The site on this DUF3310 domain-containing protein posed a problem of mixed chemistry. Its helices and a connecting loop set small nonpolar patches among acidic and basic side chains, so an antibody Fv had to cover the former while accommodating the charges around them.

The target sequence was: MMAELAAPATQGPQGPRKHAHYHKPCPYPSIDVYRVLELFNVVDPCIQHAVKKLLVAGGRGQKDITKDIQESIDTLIRWQEMRAEETR

The starting Fv was: VH: QVQLQQSGPRLVRPSQTLSLTCAISGDSLSRGVHYWSWIRQSPSRGLEWLGRTFALDSDLNKYAVSVESRITVNPDTSRNQFTLQLNSVTPEDTALYYCAREGTGRSGGIYFDYWGQGTLVTVSS VL: QSALTQPASVSGSPGQSITISCTGTSSDVRYFNYVHWYQQHPDKAPKVLLYEVNKRPSGVSSRFSGSKSGNTASLTISGLQAEDQADYHCQSRLRNNILVFGGGTKLTVL

This is the structural model for those sequences.
Amino acid sequence: MMAELAAPATQGPQGPRKHAHYHKPCPYPSIDVYRVLELFNVVDPCIQHAVKKLLVAGGRGQKDITKDIQESIDTLIRWQEMRAEETR
Amino acid sequence: QVQLQQSGPRLVRPSQTLSLTCAISGDSLSRGVHYWSWIRQSPSRGLEWLGRTFALDSDLNKYAVSVESRITVNPDTSRNQFTLQLNSVTPEDTALYYCAREGTGRSGGIYFDYWGQGTLVTVSS
Amino acid sequence: QSALTQPASVSGSPGQSITISCTGTSSDVRYFNYVHWYQQHPDKAPKVLLYEVNKRPSGVSSRFSGSKSGNTASLTISGLQAEDQADYHCQSRLRNNILVFGGGTKLTVL
């Protein structure tokens, strides 16, 4: 019973070829928002800030959800402005 | 025309806290589009990244493993400055300290596009 | 024990081209595609020279170019000039956004 269970688990690369980049190996029994950012290789601070806010929107209190959403919008608009500057 | 101007003491005794300030002109911390970092340089270790702050969310701060138990980097948006605090220093913390702004492009590379002038800090017993 | 290895020194004569290498030496350098280069004159702060392998910031001469093959990035300086005499540092990151620098290369212009 040892070898066949030990081989495992992971059939990732041969699975859903469509959208394979949506699937990241996760060796951790639990993860938080910062681990999500790391697993998906999110490095841009605007994108990190937006994803964090969206994943935990309202989790710090009911009055924070609108603020979390607005801050995500503002950061993403700023990201677009920076990219527009780069293509000129 | 982004400029980073550093200030802070040049001599610190062992076991004390090293504190440096980086003042920004030509850009704003509160715009929330850059990480801001501290880097140090010594003959034995070369350039060494220490840590970063993001002014809109300190939960995104990150520190190098070698110093993470002793370091804090904090923004001060009202003064458009950010600070380094490194606790419990030893002579091995003697180095030329720089602040820097992190840039990133479409490809997500992380590089330092503007640097402060440098502050040589000696930790001497 | 830097994850990025550079030669300690390189030299060249005015007008020549030289190349400085930066090699990832740890499996943790999985994002090596994002190598950046800094020029540092004596008693001055480093200044970004190239980012994301081969992109030049505004104001950097086209004499500076970059490339990458496998785990080795290269900075090439064509038409070498006396003011190119400086230290050159490569930089990238490890997984988890830990930033790392190479050991630096001293360029001497003969």

HC and LC mark the antibody's heavy and light chains, residues without a prefix belong to the target, and numbering is sequential along each chain. Every structure and every effect on binding described here came from computation, not experiment. Each step was made on the baseline, the best design up to that point.

The first mutation, HC R31W, replaced a CDR-H1 arginine that lay against R78 despite their shared charge. With it, the predicted complex stayed about as stable as before, and the baseline stood. Tryptophan also rested on R78, so removing the apparent repulsion had brought no clear net benefit.

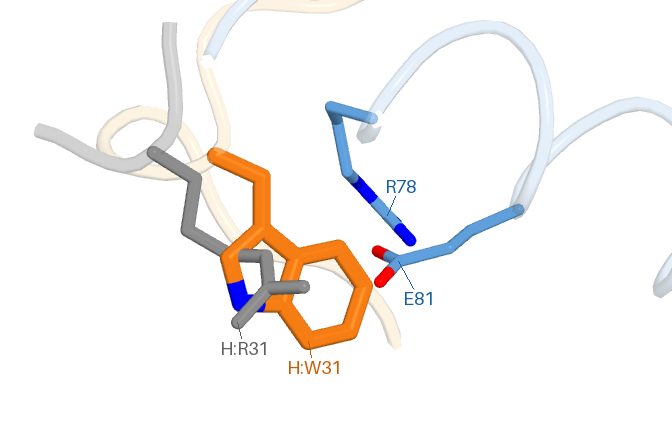
HC R31W is shown near R78 and E81, with the old side chain gray, the new one orange and target residues blue. These views use one predicted model apiece and draw its polar contacts as dashes; the text counts only contacts that most of the models share.

LC N96I changed a CDR-L3 asparagine that leaned on E38. It was a predicted gain for binding and became the baseline. Isoleucine kept that contact and reached V43 as well, probably covering nonpolar surface that suited the amide less well.

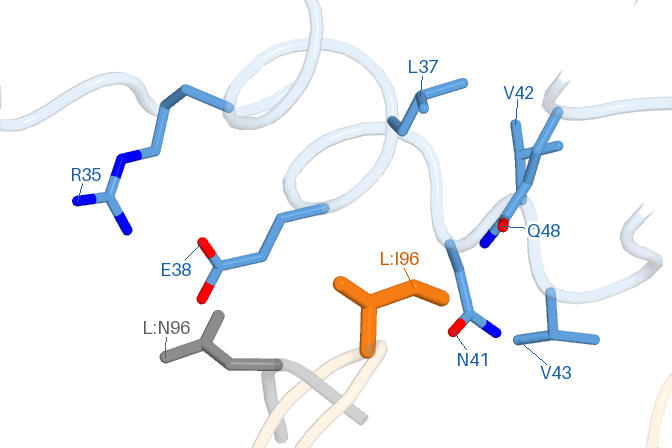
LC N96I is shown among L37, E38, N41, V42 and V43.

The next step paired HC D57Y with HC G108Y. The CDR-H2 aspartate hydrogen-bonded to H49 and formed a salt bridge with K52, while the CDR-H3 glycine only grazed V43. Here modelled binding suffered badly, and the pair was dropped. The Fv could no longer be placed reliably on the target. Losing the salt bridge was a plausible cause, but either new ring might also have crowded the interface.

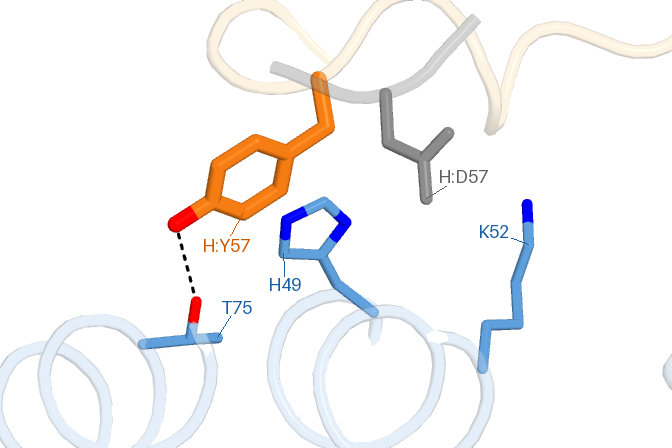
HC D57Y is shown with H49, K52 and T75.

HC D59W removed the other aspartate paired with K52, one that also touched Y34 and made a backbone hydrogen bond with it. The mutation seemed neutral for predicted binding and was not kept. Tryptophan retained the backbone bond and spread over V33, Y34, L37 and K52. The added burial may have just offset the loss of the salt bridge and of the nearby bond from HC D57 to H49.

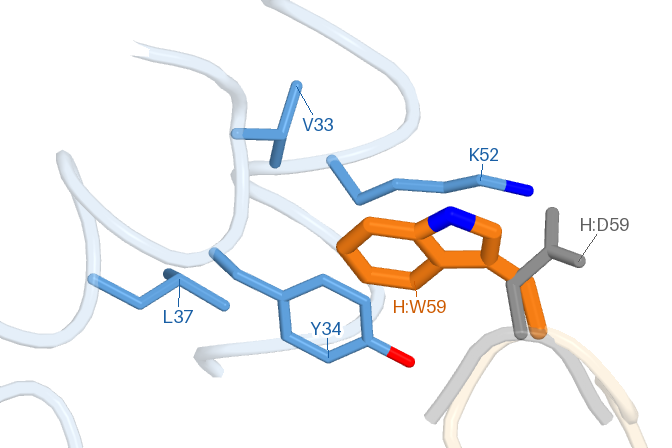
HC D59W is shown beside V33, Y34, L37 and K52.

HC Y35I and LC R93H came together. The CDR-H1 tyrosine sat against P45 and hydrogen-bonded to Q48, and the CDR-L3 arginine bonded to N41 and touched V43. The model suggested that the pair hindered recognition of the target, so the baseline stayed. Isoleucine held P45 but lost Q48, histidine scarcely reached N41, and HC F54 came away from H49. Both replacements may have been too short, though their effects could not be separated.

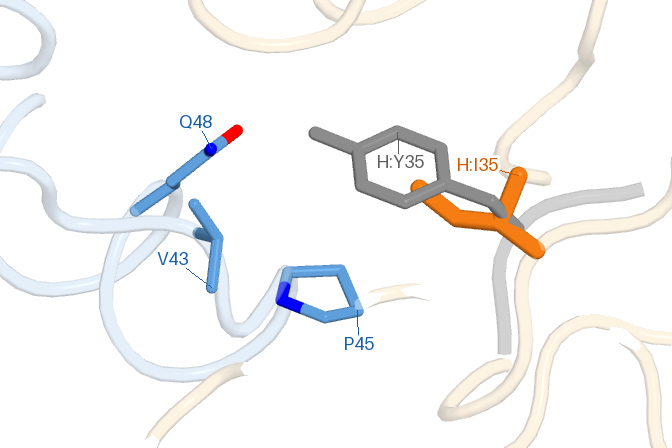
HC Y35I is shown with V43, P45 and Q48.

LC I96Q put an amide where isoleucine contacted E38 and V43. Owing to this mutation, the modelled complex weakened, and isoleucine was retained. Glutamine gained a hydrogen bond to E38 but gave up V43, which suggested that nonpolar contact was worth more here than a polar bond competing with water.

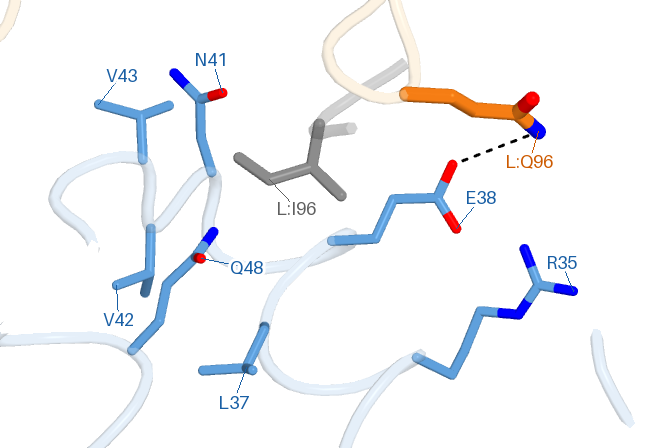
LC I96Q is shown among L37, E38, N41, V42 and V43.

HC G108R placed a long cation at the glycine that skimmed V43. It was binding-neutral in the prediction and was left behind. Arginine only brushed N41 and V43, so it probably lay at the rim, with room to move but little to engage.

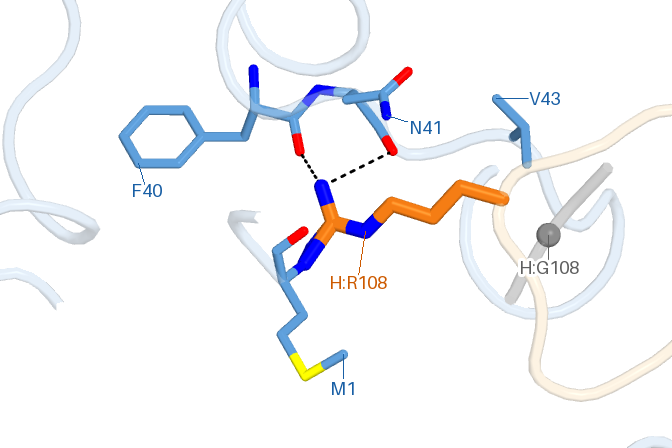
HC G108R is shown near M1, F40, N41 and V43.

HC L60Y enlarged a CDR-H2 leucine nestled against Q48 and H49. In this case predicted binding suffered severely, and leucine stayed. No dependable bound arrangement emerged, leaving no new contacts to inspect. The likeliest reading was that a long, rigid ring did not fit the space against the helix.

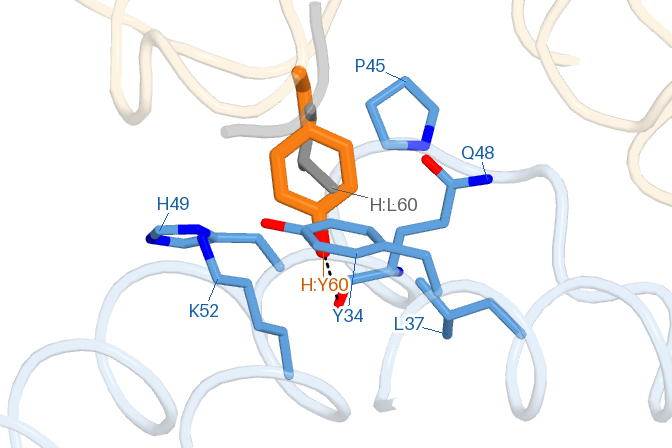
HC L60Y is shown with Y34, L37, P45, Q48, H49 and K52.

HC H34Y altered a CDR-H1 histidine in marginal contact with P45 and M82. It seemed to make little difference to computed binding, and the baseline was unchanged. Tyrosine settled more firmly on M82, but that contact was apparently too modest to matter.

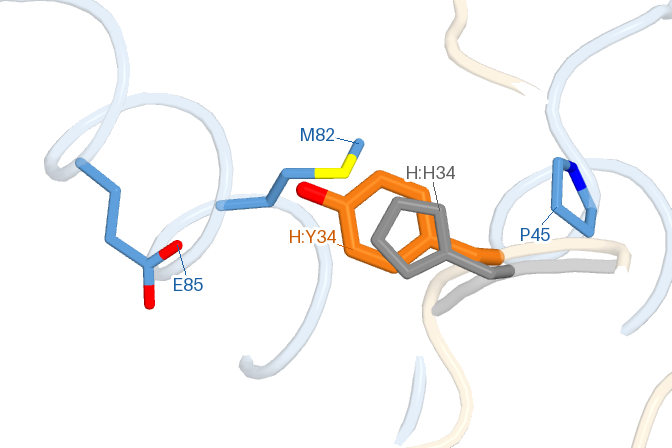
HC H34Y is shown beside P45, M82 and E85.

HC R106P was then combined with the reversion LC I96N. The CDR-H3 arginine lay at the fringe of E86 and T87, while the isoleucine covered E38 and V43. According to the model, the pair impaired recognition, and neither was carried forward. Proline made no consistent contact, and asparagine lost V43 and hardly met E38. The reversion could have explained the loss, given the earlier results at that position, but proline might also have reshaped its loop.

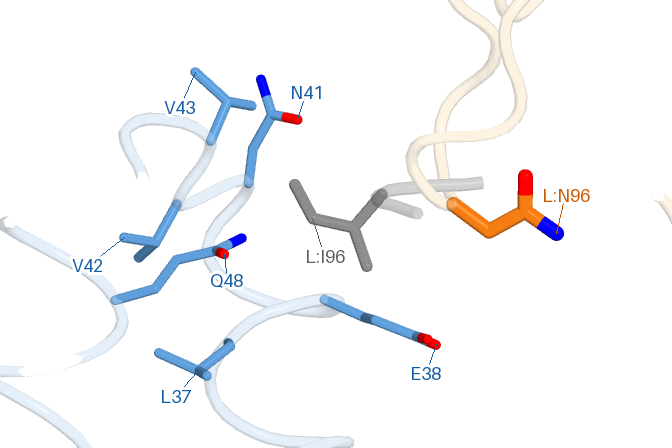
LC I96N is shown among L37, E38, N41, V42 and V43.

Another step joined HC Y35F to HC G103K. The tyrosine lay on P45 and Q48 and hydrogen-bonded to the latter, whereas the CDR-H3 glycine had no lasting contact with the target. With these two mutations the predicted complex strengthened, and both entered the baseline. Phenylalanine kept both ring contacts without the hydrogen bond, lysine formed a salt bridge with E86, and LC I96 gained a backbone bond with E38. The new charge pair was an attractive explanation, but neither mutation was tested alone.

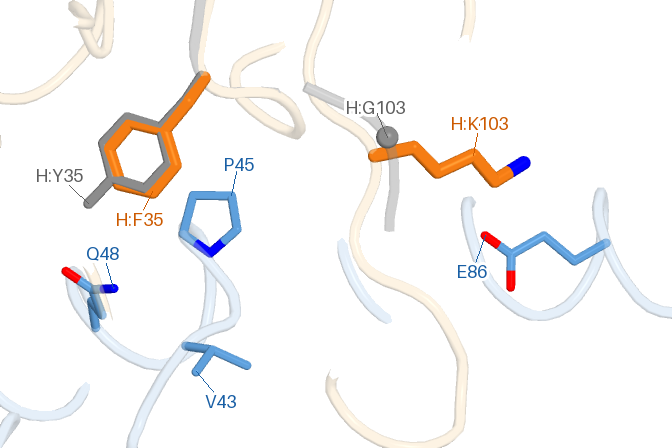
HC Y35F and HC G103K are shown with V43, P45, Q48 and E86.

HC V33G removed a CDR-H1 side chain seated against C46, R78 and M82. This was a gain for modelled binding and was carried forward. Glycine itself made only glancing contacts, but HC L56 now met H49, and HC R31 lay against R78 in place of their backbone hydrogen bond. The contacts did not clearly explain the gain, though losing a β-branched residue may have let the loops settle more comfortably.

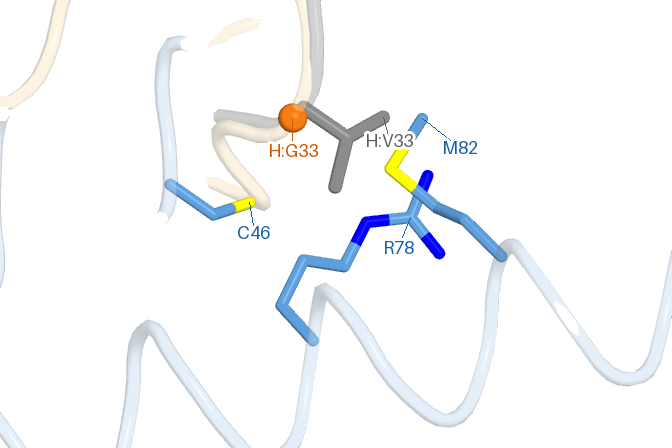
HC V33G is shown near C46, R78 and M82.

HC F54M exchanged a CDR-H2 ring resting on P45 and H49 for a flexible thioether. Predicted binding was essentially unaffected, so phenylalanine remained. Methionine reached the same two residues, and a few contacts to Y34 and R78 appeared elsewhere. Nonpolar coverage therefore seemed more important here than aromaticity.

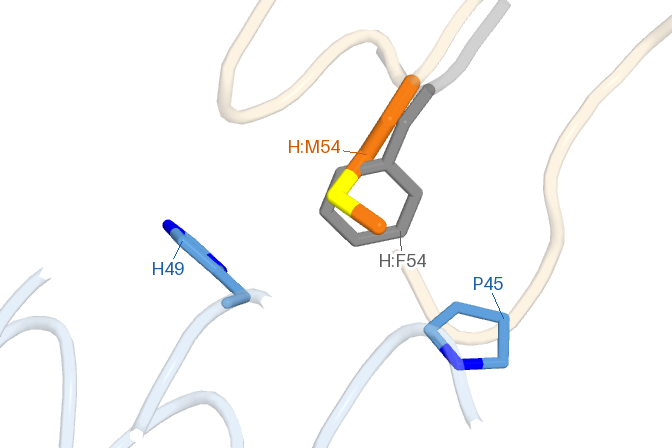
HC F54M is shown beside P45 and H49.

HC G33I put a branched side chain where glycine lightly touched P45, C46, R78 and M82. It seemed to hurt binding in the model, and glycine was kept. Isoleucine recovered the contacts valine had made and reversed the accompanying shifts, drawing HC L56 off H49. That supported the idea that bulk here cost more in overall fit than it returned locally.

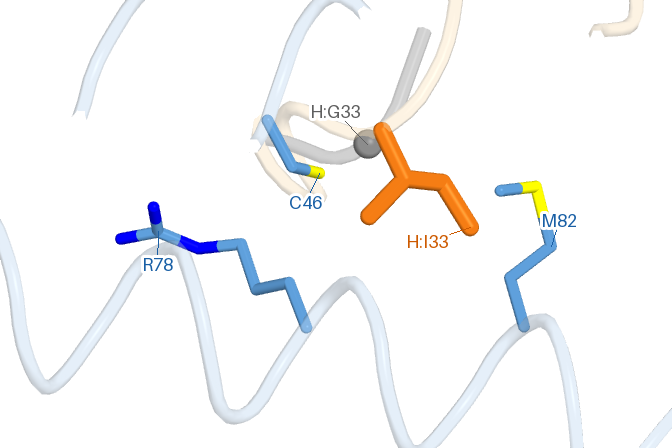
HC G33I is shown with C46, R78 and M82.

HC L60V shortened the leucine lying against Q48 and H49. The model indicated poorer recognition of the target, and the mutation was discarded. Valine touched Y34 instead, HC D57 slipped from H49, and HC D59 lost its salt bridge to K52. Since tyrosine had also fared poorly, leucine probably had the size and shape to fill this space while keeping the neighboring acids in position.

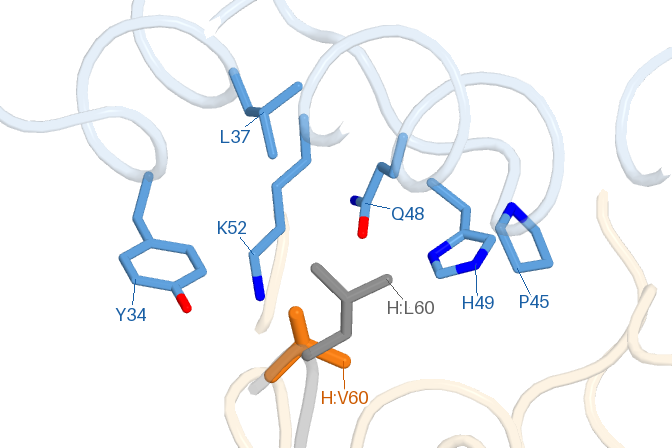
HC L60V is shown with Y34, L37, P45, Q48, H49 and K52.

The best design carried HC V33G, HC Y35F, HC G103K and LC N96I, and it was predicted to bind far better than the starting Fv, through a confidently modelled interface.

Its sequence was: VH: QVQLQQSGPRLVRPSQTLSLTCAISGDSLSRGGHFWSWIRQSPSRGLEWLGRTFALDSDLNKYAVSVESRITVNPDTSRNQFTLQLNSVTPEDTALYYCAREKTGRSGGIYFDYWGQGTLVTVSS VL: QSALTQPASVSGSPGQSITISCTGTSSDVRYFNYVHWYQQHPDKAPKVLLYEVNKRPSGVSSRFSGSKSGNTASLTISGLQAEDQADYHCQSRLRINILVFGGGTKLTVL

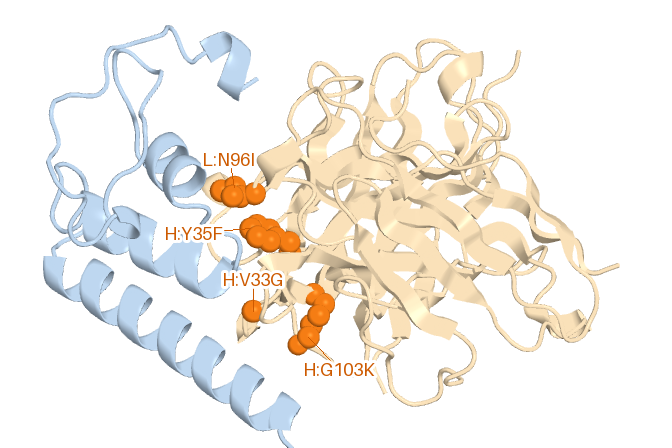
The whole final complex is shown with the target pale blue, the Fv pale orange and the side chains that differ from the start as orange spheres.

Taken together, the predictions favored a closely fitted nonpolar center with complementary charges around it. HC F35, HC F54, HC L56 and HC L60 covered the helical face formed by P45, Q48 and H49. Leucine was preferred at HC 60, the better designs kept a ring at HC 35, and HC 54 accepted methionine about as well as phenylalanine. LC 96 did best with a hydrophobic side chain against the stretch from L37 to V43, while HC 33 did best as glycine. Around this center, HC D57 and HC D59 paired with K52, HC K103 and HC R106 paired with E86, and LC R93 hydrogen-bonded to N41, although the separate value of these links was not established and HC D59 could be traded for tryptophan.

The predictions argued against amides at LC 96, β-branched residues at HC 33, tyrosine or valine at HC 60, simultaneous tyrosines at HC 57 and HC 108, and shortening HC 35 and LC 93 together. Larger side chains placed singly at HC 31, HC 34 and HC 108 offered no clear benefit, so the modelled site appeared to reward fit more than added bulk.